# Mutational Analysis of an Antibody Fv Designed Against ESAT-6

The target is the type VII secretion system (Wss) protein ESAT-6 from Brachybacterium.

Target sequence: MKKGMNPEAVEQMGTTAETSGEDVNTIYTTVQGRVTDFDWTGEDRDKYVSEFEGTLGGLVQDVVTQLGEFAERAKKNAQQQREASS

Starting Fv, with heavy (HC) and light (LC) chains each numbered sequentially: VH: QVQLVQSGAEVKKPGASVKVSCKASGYHFILRSIHWVRQAPGQGLEWMGTIKTYNGKTNYAQKFQGRVSMTRDTSTSTVYMELSSLRYEDTAVYYCARGGKRISPSDPDRVSEYLDYWGQGTLVTVSS VL: QSVLTQPASVSGSPGQSITISCTGTSSDVVRYSYVSWYQQHPGKAPKLMIYEDNRRRSGVSSRFSGSKSGNTASLTISGLQAEDEADYYCFSSIGSGYYVFGGGTKLTVL

Modelled complex:
């Protein structure tokens, strides 16, 4: 039995990362809805929407992806520890 | 411009399975959920379930539990809906639609989700 | 039987106003959830008209408005026109990431 590993704590870190990714995603879609639904027309609107989705959307996508990958690794590590201890 | 393009019509026999695809474009695929909605001939809209494209987590209407599977492929920005053990009453048009949770400005504990873009629909006919 | 109840049909003459109701069968559904409204012409996919009870989607005519009182949401169409003849559905959460459509209302313009 390997000492020092706690599969419940590792799994909790994974759950926290997953929940954080969902929260970031929700904040993004909230702001996106307000940006795209703003009653504004013309070239300036199209520019702001394009910059928002291109720049911030890309950054948010990267953060959400990395949080998801971290969450998956943590869940795999917790499962492996349980199997090694059984 | 946001687009959801679905696979073509299918004819299946009772007991078979069908898998309908929905390819998304014009937005960051993993940042919006996809819902599946069906409509039998002459009937209303019926919500089947949703998939979070970010992590593949699903919620299915109780009526479809055990028969429906929704998956996604982030590399192709495509969502799939598979319905198994088909019956005659599964004859319907199947739609995918883009969702996404939003926080209300007037009540931050209150979540809003609505379906702002829809696919063209896929007719699935179940017949002998 | 849907959790959200709509009249099966409503009718009106050109220029009139009509209202389509959407009532939760439980007092918690419509009262504490946001409602969105969808228009569907025959053979076409549904189109979002109203979201968050009373917000009109960009590009939707100002003749369409939404409201909510207690456990009943309402879609009102003023200045009724022939192209408004369609089916209308309300949509709402029933908790924890689960959703439902109302049974739908056929609007006939006479």
């Amino acid at each position: 039995m390997k000492k020092g590993m706690n599969p419940e704590a590792v799994e909790q870190m994974g759950t926290t990362a997953e929940t954080s990714g969902e929260d970031v995603n929700t904040i993004y879609t909230t702001v996106q809805g307000r940006v795209t639904d703003f009653d504004w027309t013309g070239e300036d609107r199209d520019k702001y929407v394009s910059e928002f989705e291109g720049t911030l959307g890309g950054l948010v996508q990267d953060v959400v992806t990395q949080l998801g990958e971290f969450a998956e690794r943590a869940k795999k590590n917790a499962q492996q520890q349980r199997e090694a201890s059984s | 411009q946001v687009q959801l393009v679905q696979s073509g019509a299918e004819v299946k026999k009772p007991g078979a399975s069908v898998k309908v695809s929905c390819k998304a474009s014009g937005y960051h695929f993993i940042l919006r959920s996809i819902h599946w909605v069906r409509q039998a001939p002459g009937q209303g809209l019926e919500w089947m379930g949703t998939i979070k494209t970010y992590n593949g987590k699903t919620n299915y209407a109780q009526k479809f539990q055990g028969r429906v599977s929704m998956t996604r492929d982030t590399s192709t920005s495509t969502v799939y809906m598979e319905l198994s053990s088909l019956r005659y009453e599964d004859t319907a048009v199947y739609y995918c639609a883009r969702g996404g949770k939003r926080i209300s400005p007037s009540d931050p504990d209150r979540v809003s989700e609505y379906l702002d873009y829809w696919g063209q629909g896929t007719l699935v006919t179940v017949s002998s | 039987q849907s959790v959200l109840t709509q009249p099966a049909s409503v009718s009106g003459s050109p220029g009139q106003s009509i209202t389509i109701s959407c009532t939760g069968t439980s007092s918690d559904v419509v009262r504490y959830s946001y409602v969105s409204w969808y228009q569907q012409h025959p053979g076409k996919a549904p189109k979002l008209m109203i979201y968050e009870d009373n917000r009109r989607r960009s590009g939707v005519s100002s003749r369409f408005s939404g409201s909510k009182s207690g456990n009943t949401a309402s879609l009102t169409i003023s200045g009724l026109q022939a192209e408004d003849e369609a089916d209308y559905y309300c949509f709402s959460s029933i908790g924890s990431g689960y959703y439902v459509f109302g049974g739908g209302t056929k609007l006939t313009v006479l």

All structures and binding changes described here are computational predictions, not laboratory measurements.

## 1. HC R102Y

HC Arg102, in CDR-H3, lies against Thr29 and Thr30 of the target. With tyrosine in its place, predicted affinity rises, and this candidate becomes the parent, the design on which further mutations are made. The ring only grazes target Thr30 and Arg34, while HC Val111 now meets Thr26 and LC Arg55 meets Arg34. Removing a positive charge near Arg34 may help, as may the repacking around it.

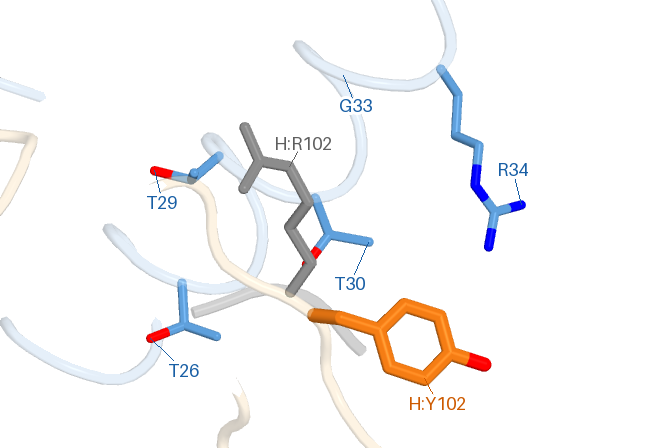
HC R102Y near target Thr29, Thr30 and Arg34, with the old side chain in gray, the new one in orange and target residues in blue. In every panel, a dashed line is a polar contact in that particular model; the text counts only contacts that most of the models share.

## 2. HC R32P/S106D and LC R57P

HC Arg32, in CDR-H1, rests on target Thr29 and hydrogen-bonds to Gln32. HC Ser106 has no stable target contact, and LC Arg57 brushes Asp37. The candidate underperforms in silico and is dropped. Proline at HC 32 loses the hydrogen bond and most of the packing, a plausible cause, although the other mutations may contribute.

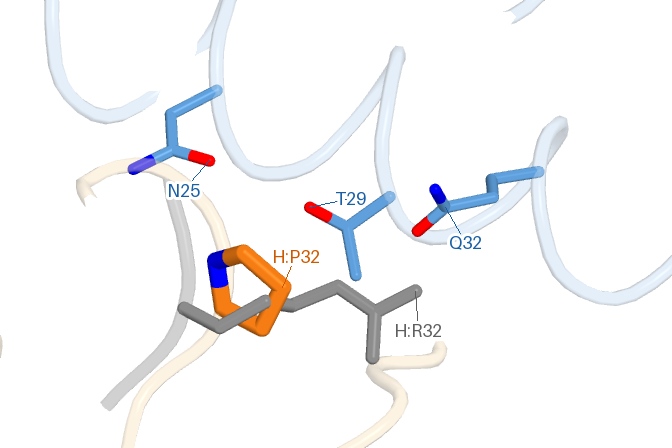
HC R32P beside target Asn25, Thr29 and Gln32.

## 3. HC H28R/I30L

In CDR-H1, HC His28 hydrogen-bonds to the backbone of target Glu53 and Gly58 and contacts Gly57 and Gln61, while HC Ile30 leans on Gln61. Predicted affinity holds level, so the parent stays. Arginine bonds to the backbone of Glu53 and Gly54, and leucine still meets Gln61, suggesting an exchange of comparable contacts.

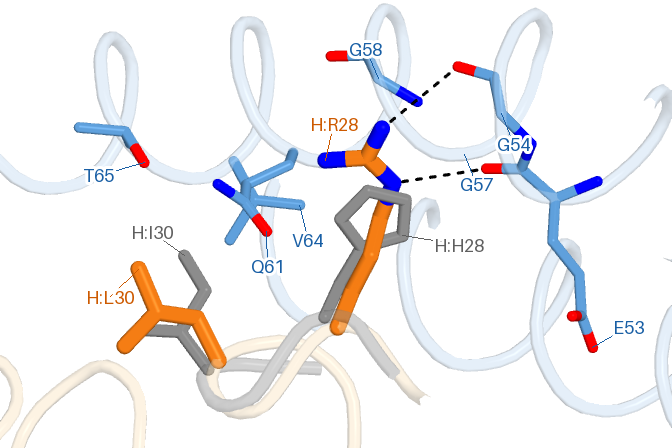
HC H28R/I30L with target Glu53, Gly54, Gly57, Gly58 and Gln61.

## 4. HC R32Q

Glutamine alone replaces HC Arg32, which touches target Thr29 and bonds to Gln32. Predicted affinity falls, and arginine is retained. The hydrogen bond survives, but neither this residue nor HC Lys101 now packs against Thr29. Arginine's length or charge seems to supply something beyond that bond.

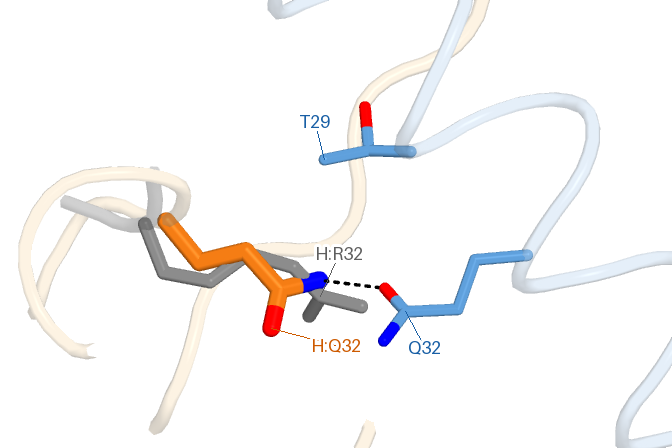
HC R32Q near target Thr29 and Gln32.

## 5. HC K57T

HC Lys57, in CDR-H2, forms a salt bridge with target Glu18. The threonine candidate performs on a par with the parent in silico and is not adopted. The bridge disappears, so it probably contributes little, as is common for solvent-exposed ion pairs.

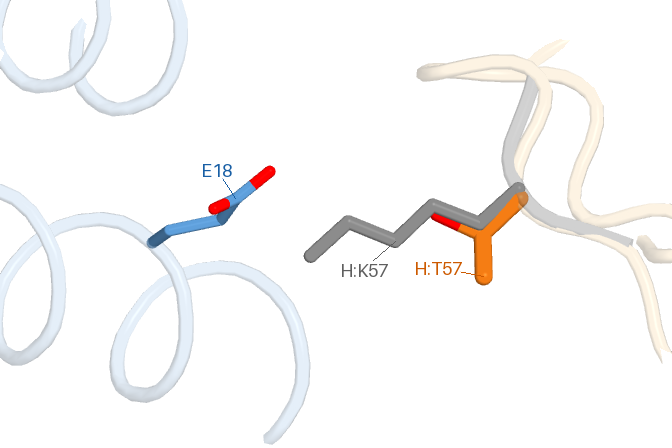
HC K57T with target Glu18.

## 6. HC I30L/G100L/V111T

HC Ile30 contacts target Gln61; in CDR-H3, HC Gly100 scarcely reaches Thr29 and HC Val111 rests on Thr26. This combination outperforms the parent in silico and replaces it. HC Leu100 now covers Thr29, as HC Arg32 and Lys101 cease to pack there. HC Leu30 adds a backbone hydrogen bond to Gln61, and HC Thr111 eases away from Thr26. Filling the space left by glycine may help, but no mutation is isolated.

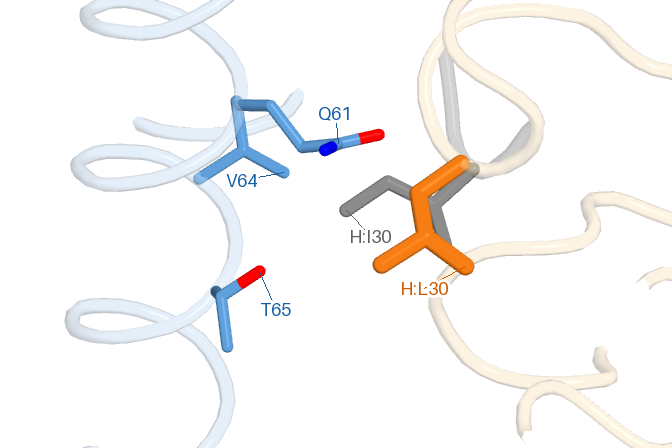
HC I30L beside target Gln61, Val64 and Thr65.

## 7. HC R32Q/T53L/R110Y

HC Arg32 bonds to target Gln32, whereas HC Thr53 and Arg110 make no lasting target contact. Predicted affinity falls sharply, and the candidate is discarded. The contacts are essentially unchanged and do not explain the loss. R32Q was already unfavorable alone, and the other mutations might disturb loop conformation.

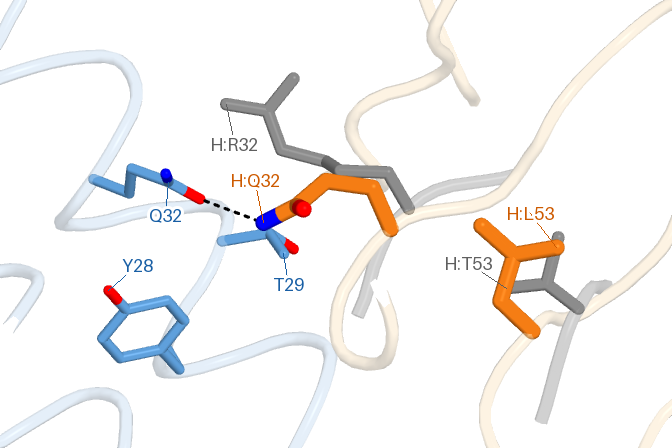
HC R32Q/T53L with target Tyr28, Thr29 and Gln32.

## 8. HC Y114F and LC E52S

HC Tyr114 skims target Gly33, and LC Glu52, in CDR-L2, forms a salt bridge with Arg34. The pair underperforms badly in silico and is rejected. The Fv cannot be placed reliably on the target, so new contacts cannot be read. Losing the acidic partner of Arg34 is a likely factor, though the missing tyrosine hydroxyl could also matter.

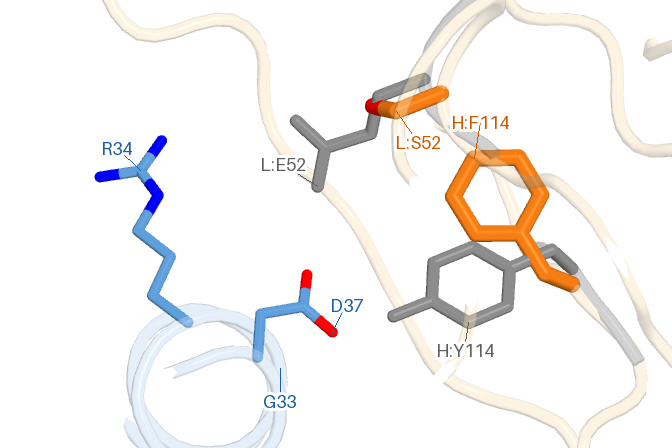
LC E52S and HC Y114F near target Gly33, Arg34 and Asp37.

## 9. HC H28R/S106D

HC His28 bonds to the backbone of target Glu53 and Gly58, while HC Ser106 has no settled partner on the target. Predicted affinity rises, and both mutations enter the parent. HC Arg28 bonds to the backbone of Glu53 and Gly54, where glycine leaves the main chain accessible. HC Asp106 stays out of contact, but nearby HC Ile103 gains packing against target Ile27. Since each mutation appeared earlier in a combination that brought no gain, the credit remains uncertain.

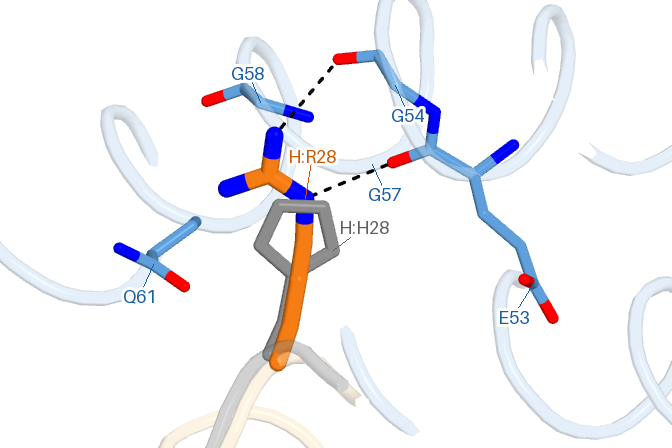
HC H28R with target Glu53, Gly54, Gly57, Gly58 and Gln61.

## 10. LC S58Q

LC Ser58, in CDR-L2, sits against target Asp37. Glutamine leaves predicted affinity about where it was and is not kept. The longer side chain only brushes Thr36, Asp37, Phe38 and Arg45, apparently finding no firm partner.

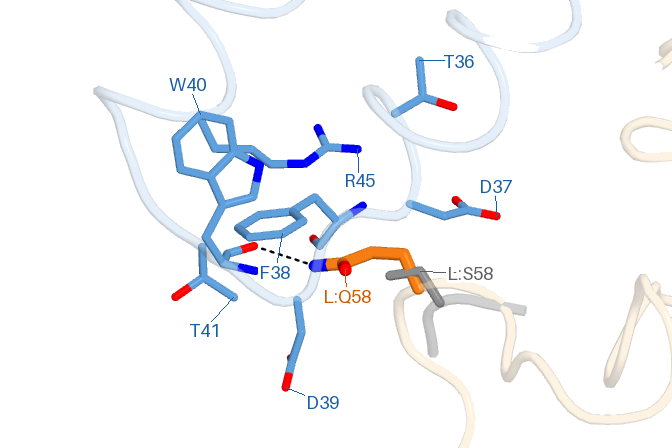
LC S58Q near target Thr36, Asp37, Phe38 and Arg45.

## 11. HC R28H/R32N/I103E

HC Arg28 bonds to the backbone of target Glu53 and Gly54, and HC Arg32 to Gln32. HC Ile103 lies on Thr26 and Ile27, with a backbone bond to Thr30. A steep fall in predicted affinity rules this candidate out. Contacts with Gly54 and Ile27 vanish, as does the salt bridge from HC Lys52 to Glu22. Removing two positive charges and adding a negative one may suit this largely acidic surface poorly.

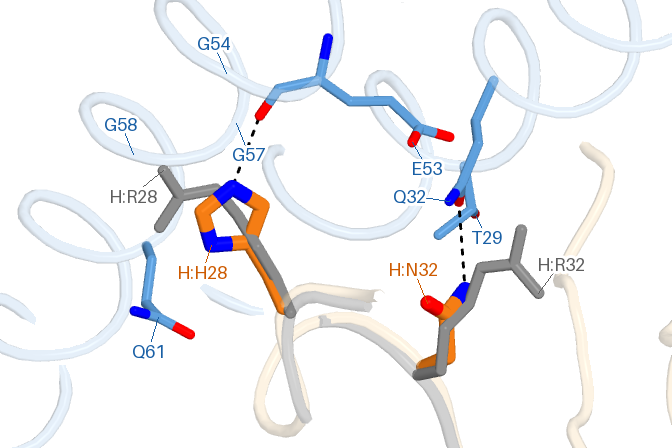
HC R28H/R32N with target Gln32, Glu53, Gly54 and Gly57.

## 12. HC R28S/L100Y

HC Arg28 reaches the target backbone at Glu53 and Gly54, and HC Leu100 covers Thr29. The candidate heavily underperforms in silico, leaving the parent in place. Serine loses the backbone bonds, while tyrosine gains bonds to the backbone of Thr29 and Gly33. Either serine is too short or the ring's bulk offsets its new contacts, or both.

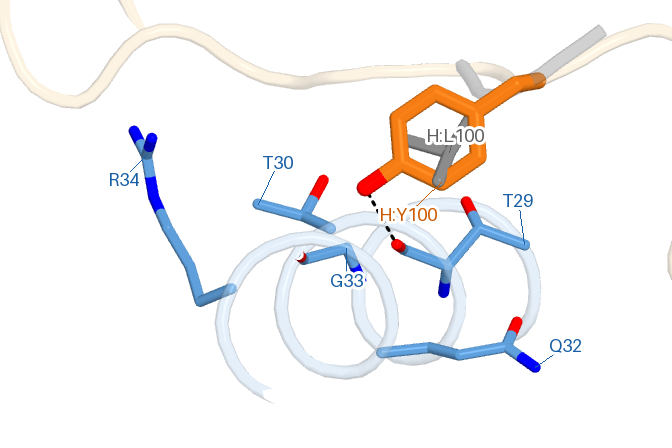
HC L100Y beside target Thr29, Gln32 and Gly33.

## 13. LC S58P

Proline replaces LC Ser58, the residue resting on target Asp37. The result is a tie in silico, and serine stays. Proline makes the same contact, which suggests that the hydroxyl is dispensable.

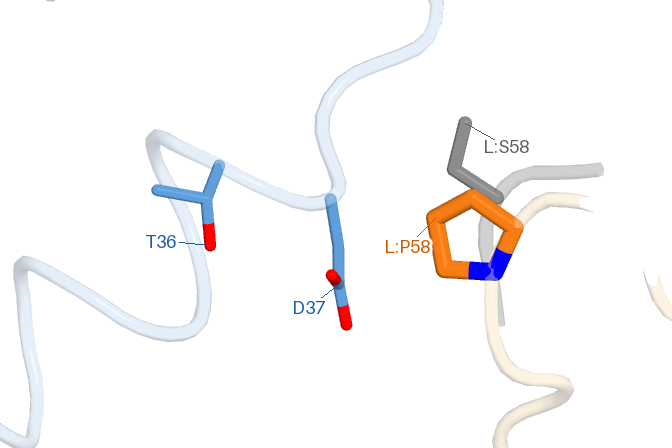
LC S58P near target Thr36 and Asp37.

## 14. HC K101R

HC Lys101 lies along target Thr26 and hydrogen-bonds through its backbone to Thr29. Predicted affinity hardly moves with arginine, so the parent is unchanged. Both contacts persist, as expected when one long, basic side chain replaces another.

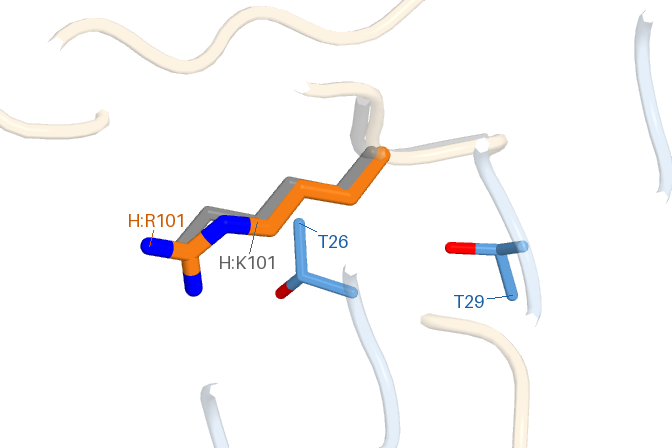
HC K101R with target Thr26 and Thr29.

## 15. HC L31Q

HC Leu31, in CDR-H1, nestles among target Tyr28, Gly57, Val60 and Gln61, and its backbone bonds to Asn25. With glutamine, predicted affinity falls a long way, and leucine is retained. Glutamine still touches Tyr28 and gains a bond to the Gly57 backbone, but loses Val60 and Gln61. A polar amide appears a poor substitute in this mostly hydrophobic pocket.

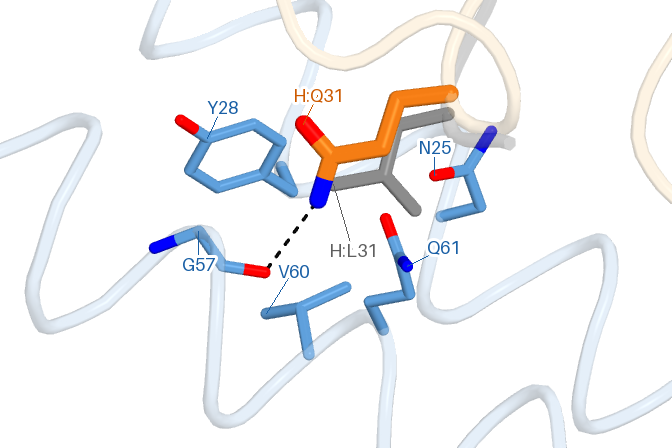
HC L31Q among target Asn25, Tyr28, Gly57, Val60 and Gln61.

## 16. HC L31S/T111I and LC R57K

HC Leu31 fills the pocket by target Tyr28 and Val60, while HC Thr111 and LC Arg57 lightly touch Thr26 and Asp37, respectively. This candidate underperforms by a wide margin in silico and is set aside. Serine keeps only the backbone bond to Asn25. The emptied pocket probably outweighs a new salt bridge from LC Lys57 to Asp37.

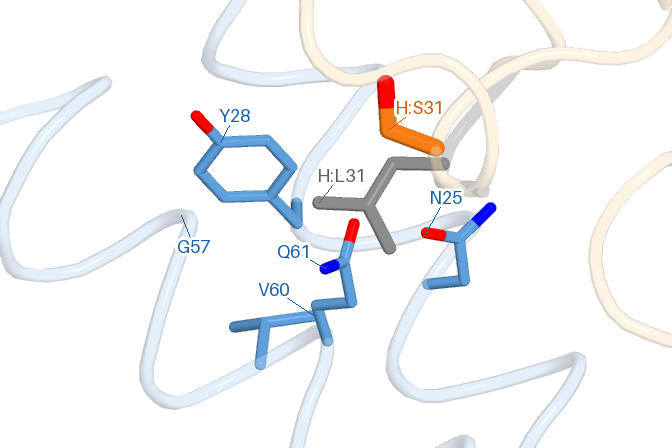
HC L31S with target Asn25, Tyr28 and Val60.

## 17. HC L31V/L100E

HC Leu31 occupies the pocket by target Tyr28, and HC Leu100 rests on Thr29. Predicted affinity falls steeply, and both leucines remain. No dependable binding geometry emerges. Valine may be too short for the pocket, and glutamate may be costly to bury against Thr29, but their effects cannot be separated.

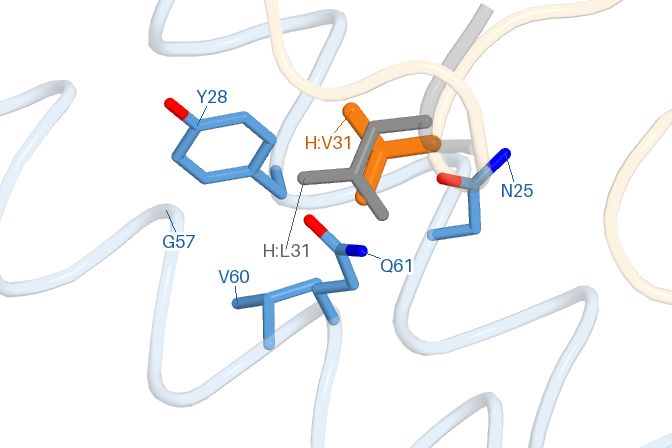
HC L31V with target Tyr28, Val60 and Gln61.

## 18. HC Y54G and LC E52F

HC Tyr54, in CDR-H2, contacts target Glu22 and Val64 and bonds to the Glu22 backbone; LC Glu52 pairs with Arg34. The candidate greatly underperforms in silico and is not carried forward. Neither replacement holds a target contact, and LC Arg55 also loses its packing on Arg34. The lost ring and the lost salt bridge could each be responsible.

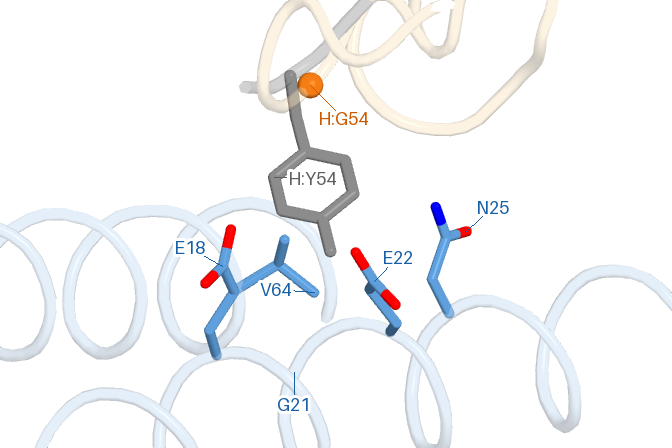
HC Y54G near target Glu22, Asn25 and Val64.

## The final design and the target's preferences

Candidate 9 is the best overall, carrying HC H28R/I30L/G100L/R102Y/S106D/V111T. It far outperforms the starting Fv in silico, although its modelled interface is only moderately confident.

Final sequence: VH: QVQLVQSGAEVKKPGASVKVSCKASGYRFLLRSIHWVRQAPGQGLEWMGTIKTYNGKTNYAQKFQGRVSMTRDTSTSTVYMELSSLRYEDTAVYYCARGLKYISPDDPDRTSEYLDYWGQGTLVTVSS VL: QSVLTQPASVSGSPGQSITISCTGTSSDVVRYSYVSWYQQHPGKAPKLMIYEDNRRRSGVSSRFSGSKSGNTASLTISGLQAEDEADYYCFSSIGSGYYVFGGGTKLTVL

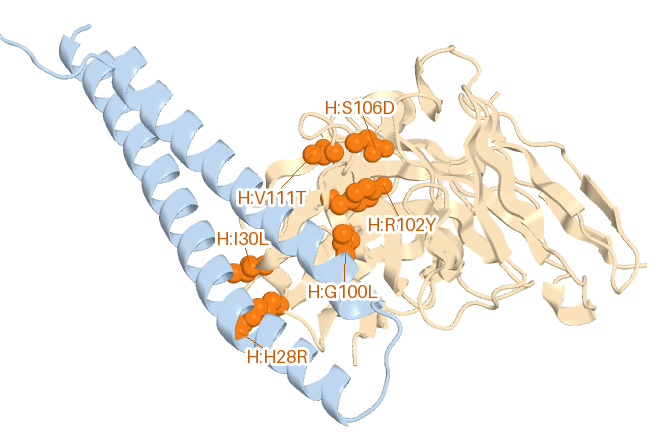
The final complex, with the target in pale blue, the binder in pale orange and side chains that differ from the start as orange spheres.

On this helical surface, the predictions most clearly favor leucine at HC 31, filling the pocket formed by target Tyr28, Gly57, Val60 and Gln61. They also favor arginine at HC 32, facing Gln32, and tyrosine over arginine at HC 102, near Thr30 and Arg34.

Evidence from combined mutations is less direct. It supports a long hydrogen-bond donor at HC 28 for the backbone of Glu53 and Gly54, aliphatic residues at HC 100 and 103 against Thr29, Thr26 and Ile27, an aromatic ring at HC 54 against Glu22 and Val64, and an acid at LC 52 opposite Arg34. HC 57 and LC 58 tolerate the substitutions tried, and HC 101 accepts either lysine or arginine.

The predictions argue against smaller or polar residues at HC 31, shortening HC Arg32, placing acids at HC 100 or 103, and trading away hydrophobic packing for an extra hydrogen bond or salt bridge.